# Side-chain swaps in a minibinder for a MarR family regulator

The target is a MarR family winged helix-turn-helix transcriptional regulator from Lactobacillaceae.

Target sequence: MAEIRQIDGKLCFGIYNANKKFNRFYQHVLGNYGLTYPQYAVMLVLWKHTPITVRELGSYVDLDSGTLTPLLKRLQKNGWVIKSRSTKDERVVNINITDYAKKWNKKFMHMLISVLIFWV

Starting binder: SLLSDSEKDDVTIALAEIAAEKNEGVYLNIAFLLKHVGFDDPETRRYAQREAREARAEAKYYWRIYRRLKRLKQ

Predicted structure:
């Protein structure tokens, strides 16, 4: 029985490594689409709620504008979103998704289901 | 300490079960993506296949440990 407990460290490390492999796998796969995990989380909201303002998006993802603005700039550069300023109020920035982003909606929803199942 | 030797052994057995289940979860997740979603890029598909195989092997390894520990506890 003391022999059993000698492997507790290996078992704990095995759990840690499984979680690390899972996170690394999804970062690799999302990277092939030009997305980080925070960008993927933003896209999940946009697939459901576009057109949307930057302020409204910030409320959904609980991110301030300092974090969200550079993230959206990268998403636009990589062809996922379109930003436009309101002609009525230049402080209002509207977000739409591209046809490219619409193409991937179903695939990324399946990835979300996979992530949720893993963490339960 | 607060735990008996039997309870400490039960903790070790539980750790083996959790390690097996987590690695099996990695396998099942990647296998689901391979079957139902697919990967257009062949390099990404090959990477997913390799990671799935490795996770399955790890899960089998930890399930063997779990079963051995359960027998020793009997």
């Amino acid at each position: 029985m003391a022999e059993i407990r000698q492997i507790d460290g290996k078992l704990c490390f095995g759990i840690y490594n499984a979680n690390k492999k899972f996170n690394r796998f999804y970062q690799h796969v999302l990277g092939n689409y030009g997305l980080t995990y925070p960008q993927y989380a933003v896209m999940l909201v946009l697939w459901k709620h576009t057109p949307i303002t930057v302020r409204e998006l910030g409320s959904y993802v609980d991110l301030d504008s300092g974090t969200l603005t550079p993230l959206l700039k990268r998403l636009q550069k990589n062809g996922w979103v379109i930003k436009s300023r309101s002609t009525k109020d230049e402080r209002v920035v509207n977000i739409n998704i591209t046809d490219y982003a619409k193409k991937w909606n179903k695939k990324f929803m399946h990835m979300l289901i996979s992530v949720l199942i893993f963490w339960v | 300490s607060l735990l008996s030797d039997s309870e400490k052994d039960d903790v070790t057995i539980a750790l083996a079960e959790i390690a097996a289940e987590k690695n099996e979860g990695v396998y099942l997740n990647i296998a689901f993506l391979l079957k139902h979603v697919g990967f257009d890029d062949p390099e990404t598909r090959r990477y997913a296949q390799r990671e799935a195989r490795e996770a399955r092997a790890e899960a089998k390894y930890y399930w063997r440990i779990y079963r051995r520990l359960k027998r020793l506890k009997q």

All structures and binding outcomes here are computed predictions, and none has been measured.

## p.Lys22Arg and p.Ala48Leu

By the model's reckoning, this variant binds more weakly than the template (the best design so far, here the starting binder). In the template, helix 1's Lys22 only grazes the target, while helix 2's Ala48 rests against target Phe25. Leucine may crowd that ring, but the variant has no reliable modelled pose, and neither swap is tested alone.

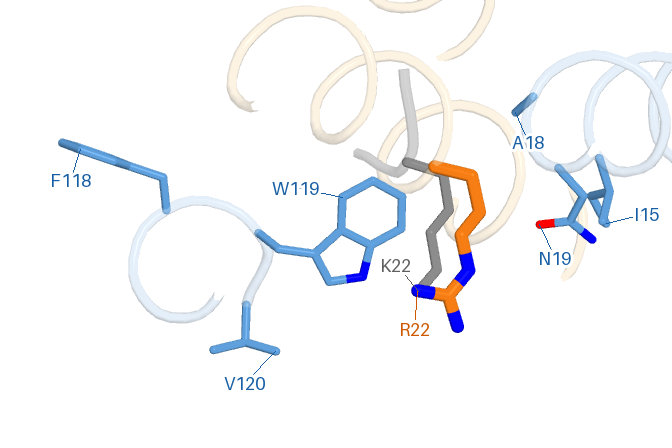
The p.Lys22Arg site near target Ile15, Ala18, Asn19 and Phe118, with the old side chain gray, the new one orange and target residues blue. In every panel, a dashed line is a polar contact in that particular model; some don't hold up in repeat predictions, and the text doesn't count them.

## p.Asn23Trp

Following p.Asn23Trp, the target is predicted to be bound better. Asn23, in helix 1, hardly reaches target Gly14 and Ala18. Tryptophan hydrogen-bonds to the Gly14 backbone and lies against target Asn17, Ala18 and Lys21. Glycine and alanine plausibly leave room for a broad ring that also carries a hydrogen-bond donor. This variant becomes the template.

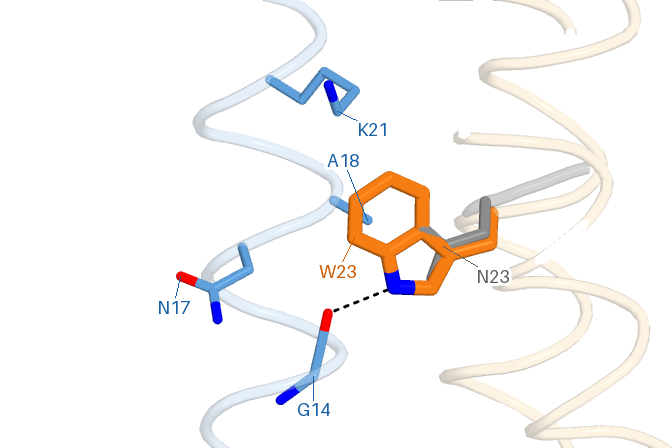
The p.Asn23Trp site with target Gly14, Asn17, Ala18 and Lys21.

## p.Thr12Ser

Predicted binding after p.Thr12Ser is about the same. This helix 1 position keeps its hydrogen bond to target Asp8 but loses its packing against Asp8 and Ile4. Threonine's methyl group therefore seems dispensable. The template stands.

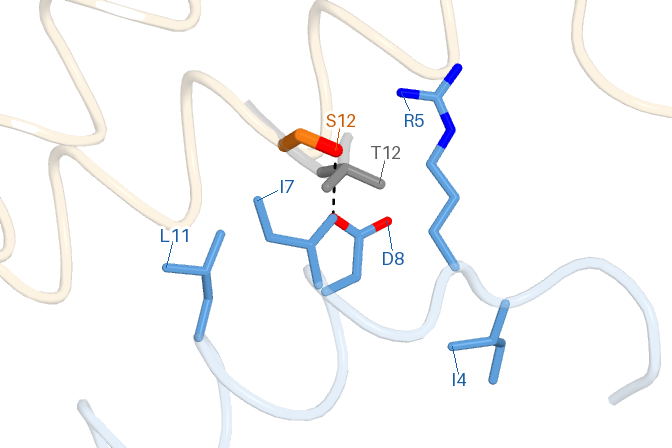
The p.Thr12Ser site with target Ile4, Asp8 and their neighbors.

## p.Leu33Arg and p.Leu69Ile

Together, these swaps are predicted to destabilize the complex severely, and no dependable pose emerges. Helix 1's Leu33 sits among target Phe25, Tyr26, Met111 and Ser114, while helix 2's Leu69 touches target Ile4 and Ile7. Burying arginine's charge in a largely nonpolar site is the likelier problem, although the isoleucine may contribute. Both swaps are dropped.

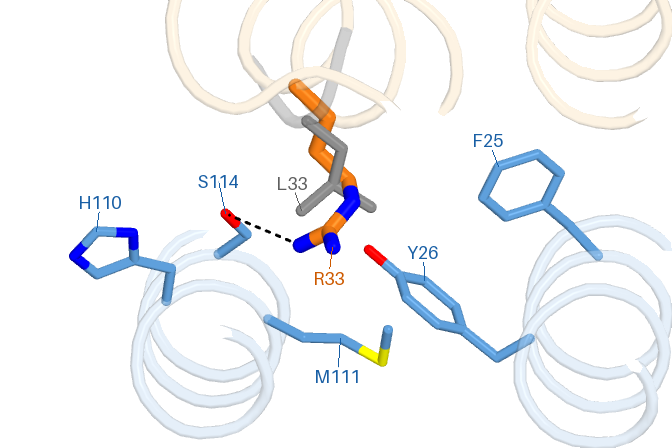
The p.Leu33Arg site with target Phe25, Tyr26, Met111 and Ser114.

## p.Phe32Trp and p.Val37Ile

The model rates this variant about as good a binder as the template. Both positions lie in helix 1. The ring at 32 trades target Ile113 for His110, and isoleucine at 37 meets target Lys107 just as valine does. The extra bulk appears to add little, and neither swap is kept.

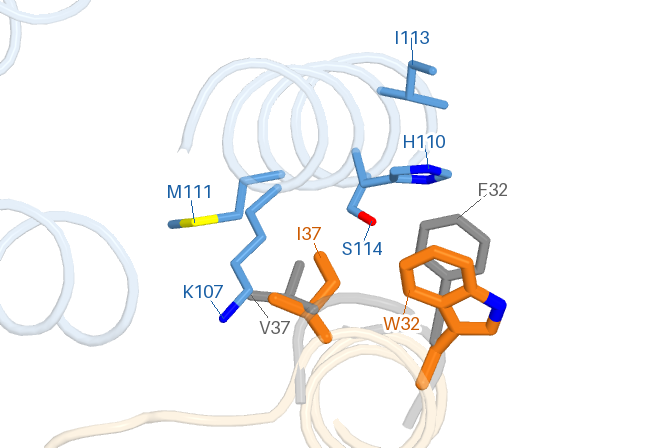
The p.Phe32Trp and p.Val37Ile sites with target Lys107, His110 and Ile113.

## p.Asp9Met and p.Val26Pro

Following these helix 1 swaps, the target is expected to be bound about as well as before. Methionine gives up Asp9's salt bridge to target Arg5 and finds no lasting partner. Proline touches target Phe22 in place of valine's Ala18, Lys21 and Phe118. Proline usually strains a helix, and the contacts do not explain the tolerance. The template is unchanged.

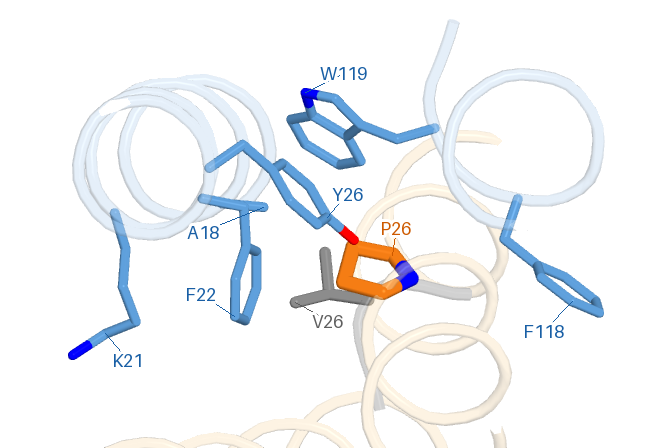
The p.Val26Pro site with target Ala18, Lys21, Phe22 and Phe118.

## p.Asn29Ser and p.Leu33Met

Computed binding after this helix 1 pair is stronger. Asn29 touches target Phe22 and hydrogen-bonds to target Ser114, whereas the smaller serine bonds to the Ser114 backbone. Methionine at 33 retains leucine's contacts with target Tyr26, Met111 and Ser114, though not Phe25. A compact polar group beside a flexible nonpolar chain may fit more comfortably, but the credit cannot be divided. Both swaps enter the template.

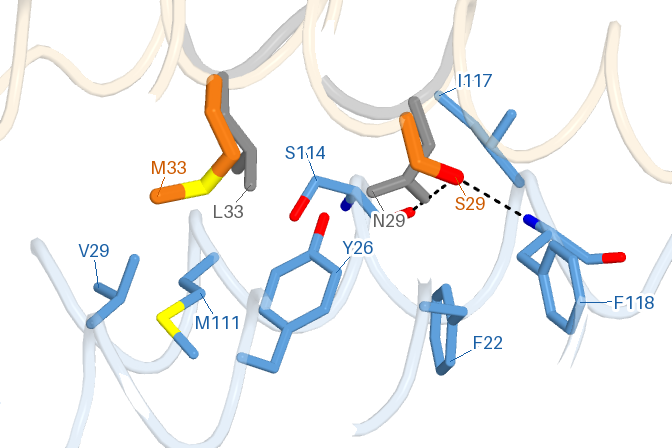
The p.Asn29Ser and p.Leu33Met sites with target Phe22, Tyr26, Met111 and Ser114.

## p.Thr44His

This swap is predicted to destabilize the complex. Thr44, in helix 2, hydrogen-bonds to target Asn32. Histidine keeps that bond and adds packing against the same residue, so the contacts do not account for the decline. Threonine stays.

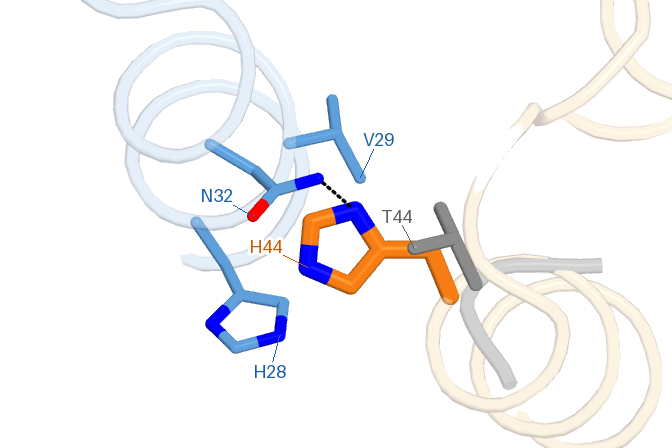
The p.Thr44His site with target His28, Val29 and Asn32.

## p.Ile30Leu

By the model's reckoning, the p.Ile30Leu variant is a far weaker binder, with no trustworthy pose. Ile30, in helix 1, leans on target Phe25. Leucine has the same size and similar hydrophobicity but branches farther from the backbone, which suggests that exact shape matters here. Isoleucine stays.

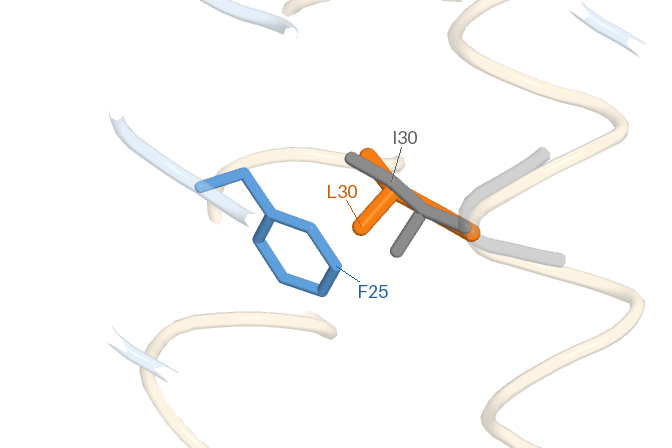
The p.Ile30Leu site with target Phe25, the variant overlaid on the template's pose.

## p.Met33Lys and p.Tyr47Ile

Following these swaps, the target is predicted to be bound far worse, and the model cannot place the binder with confidence. Met33 normally nestles against target Tyr26, Met111 and Ser114, while helix 2's Tyr47 lies against target Phe25 and His28. As with arginine, a positive charge at 33 is suspect, but losing the ring at 47 could also be costly. Both swaps are discarded.

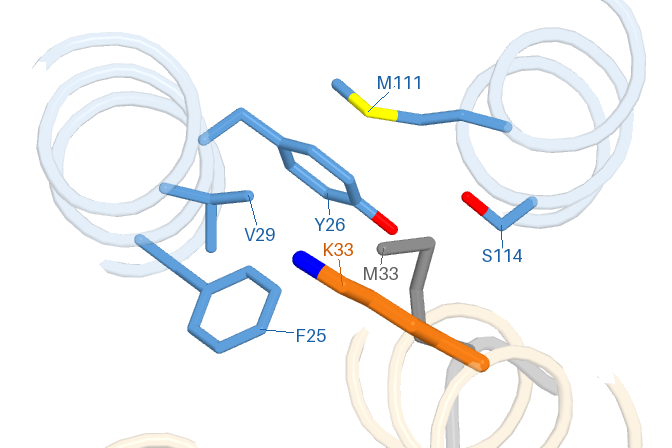
The p.Met33Lys site with target Phe25, Tyr26, Met111 and Ser114, the variant overlaid on the template's pose.

## p.Val37Phe

Predicted binding after p.Val37Phe is stronger. Valine, at the end of helix 1, reaches only target Lys107 and His110. Phenylalanine extends among target Val29, Tyr33, Lys107, Phe108 and Met111, and its backbone hydrogen-bonds to Lys107. The ring apparently fills a hydrophobic pocket beyond the reach of valine or isoleucine, outweighing a lost salt bridge between binder Asp40 and target Lys107. Phe37 joins the template.

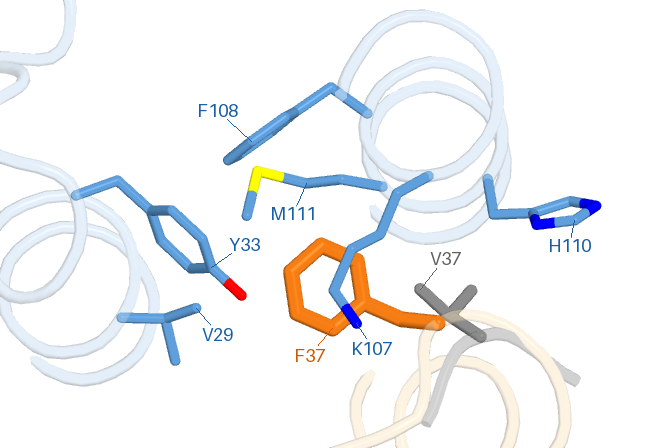
The p.Val37Phe site with target Val29, Tyr33, Lys107, Phe108 and Met111.

## p.Phe39Val

In the model, this swap destabilizes the complex. Phe39, in the loop between the helices, covers target Val29, whereas valine merely brushes target Tyr33. Binder Phe37 also loses touch with Val29, so the loop's ring may help seat its neighbor. Phenylalanine stays.

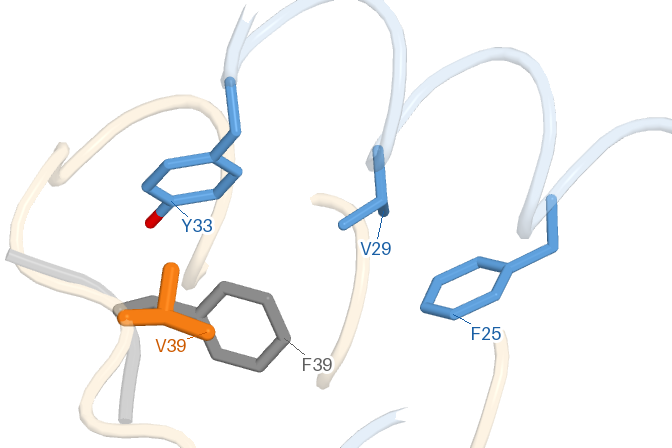
The p.Phe39Val site with target Phe25, Val29 and Tyr33.

## p.Tyr47Phe and p.Ile65Leu

The model judges this helix 2 variant roughly equal to the template as a binder. Phenylalanine preserves tyrosine's contacts with target Phe25 and His28, suggesting that the hydroxyl is unnecessary. Either side chain at 65 only skims target Ile7 and Leu11. Neither swap is adopted.

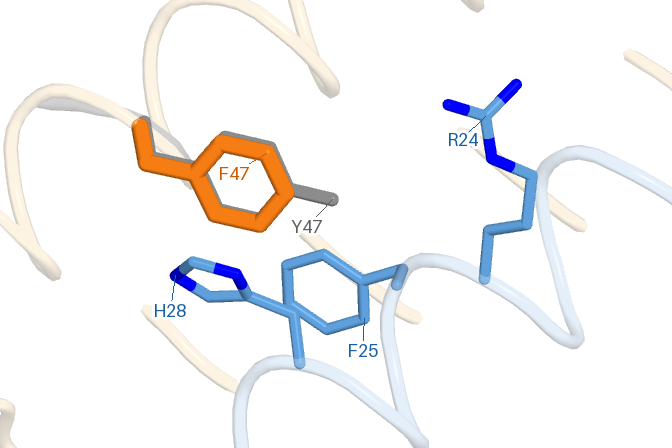
The p.Tyr47Phe site with target Arg24, Phe25 and His28.

## p.Phe37Gln

Following p.Phe37Gln, the target is expected to be bound far worse. Glutamine retains the backbone hydrogen bond to target Lys107 but loses all the ring's packing. Binder Asp40 regains its salt bridge to Lys107, yet this does not rescue the variant. Nonpolar filling of the pocket thus seems to be what counts, and Phe37 stays.

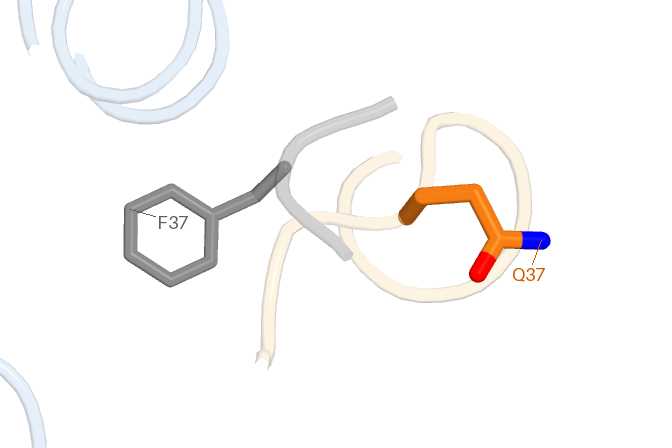
The p.Phe37Gln site, with the template overlaid on the variant's pose.

## p.Leu15Ile and p.Phe32Tyr

Computed binding after these helix 1 swaps is about the same. Isoleucine keeps leucine's contacts with target Leu11 and Cys12 but loses Asp8. Tyrosine keeps phenylalanine's contacts with target His110, Ile113, Ser114 and Ile117, and adds a hydrogen bond to His110. The effects may be small or may cancel. The template stands.

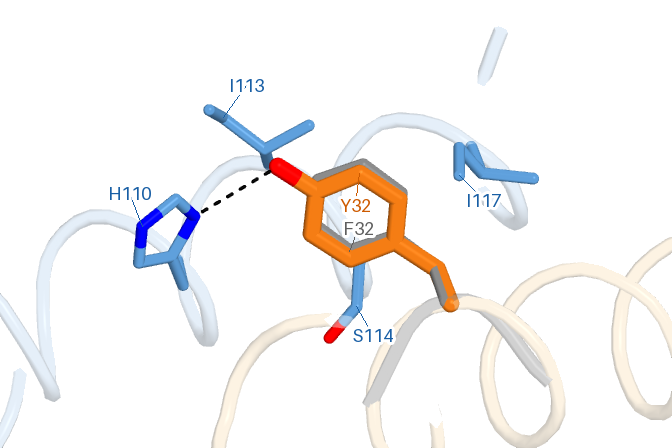
The p.Phe32Tyr site with target His110, Ile113, Ser114 and Ile117.

## p.Lys8Gln

This swap is predicted to leave the complex about as stable as before. Lys8, early in helix 1, lies against target Arg5. Glutamine keeps that contact and adds a hydrogen bond, but such a bond may gain little over bonding to water. Lysine stays.

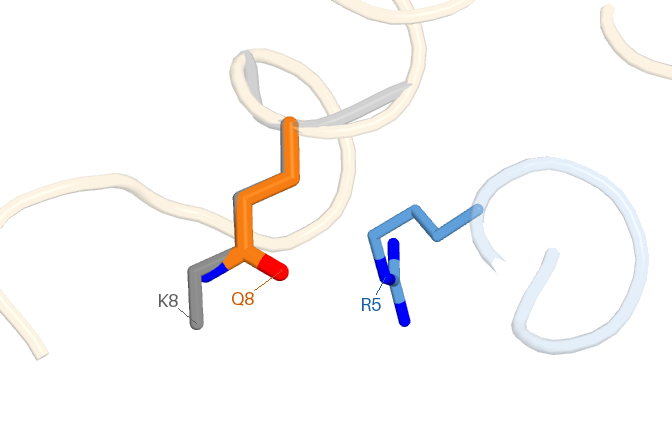
The p.Lys8Gln site with target Arg5.

## What this target wants from a binder

The best design carries p.Asn23Trp, p.Asn29Ser, p.Leu33Met and p.Val37Phe. It has a confidently modelled interface and is predicted to bind far better than the starting binder.

Final binder: SLLSDSEKDDVTIALAEIAAEKWEGVYLSIAFMLKHFGFDDPETRRYAQREAREARAEAKYYWRIYRRLKRLKQ

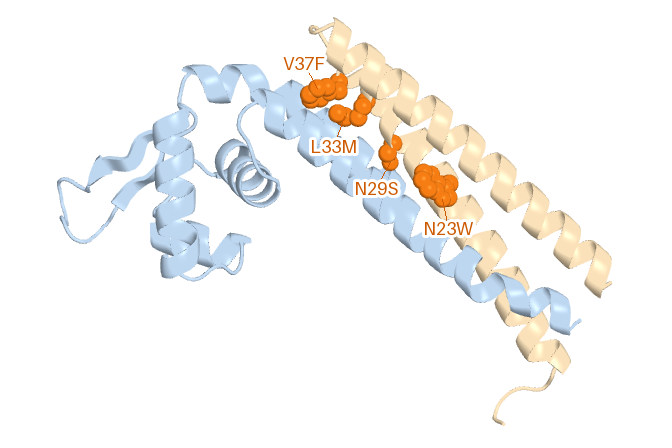
The whole final complex, with the target pale blue, the binder pale orange and the changed side chains as orange spheres.

The predictions favor large aromatic side chains where the target has room. Binder Trp23 lies over target Gly14 and Ala18, Phe37 fills the pocket by target Tyr33, Phe108 and Met111, and Phe39 covers target Val29.

Around target Phe25, they favor preserving the fit of binder Ile30, and probably small Ala48 and a ring at 47. Nearby, they favor small, polar Ser29 paired with nonpolar Met33, and threonine over histidine at 44. Binder positions 8, 9, 12, 15, 26, 32 and 65 appear more forgiving, although most were changed only in pairs.

The predictions argue against leucine at 30, glutamine at 37, valine at 39 and, less certainly, a positive charge at 33. An added hydrogen bond does not reliably help, and the clearest predicted gains from single swaps come from reaching unused target surface with a well-fitting ring.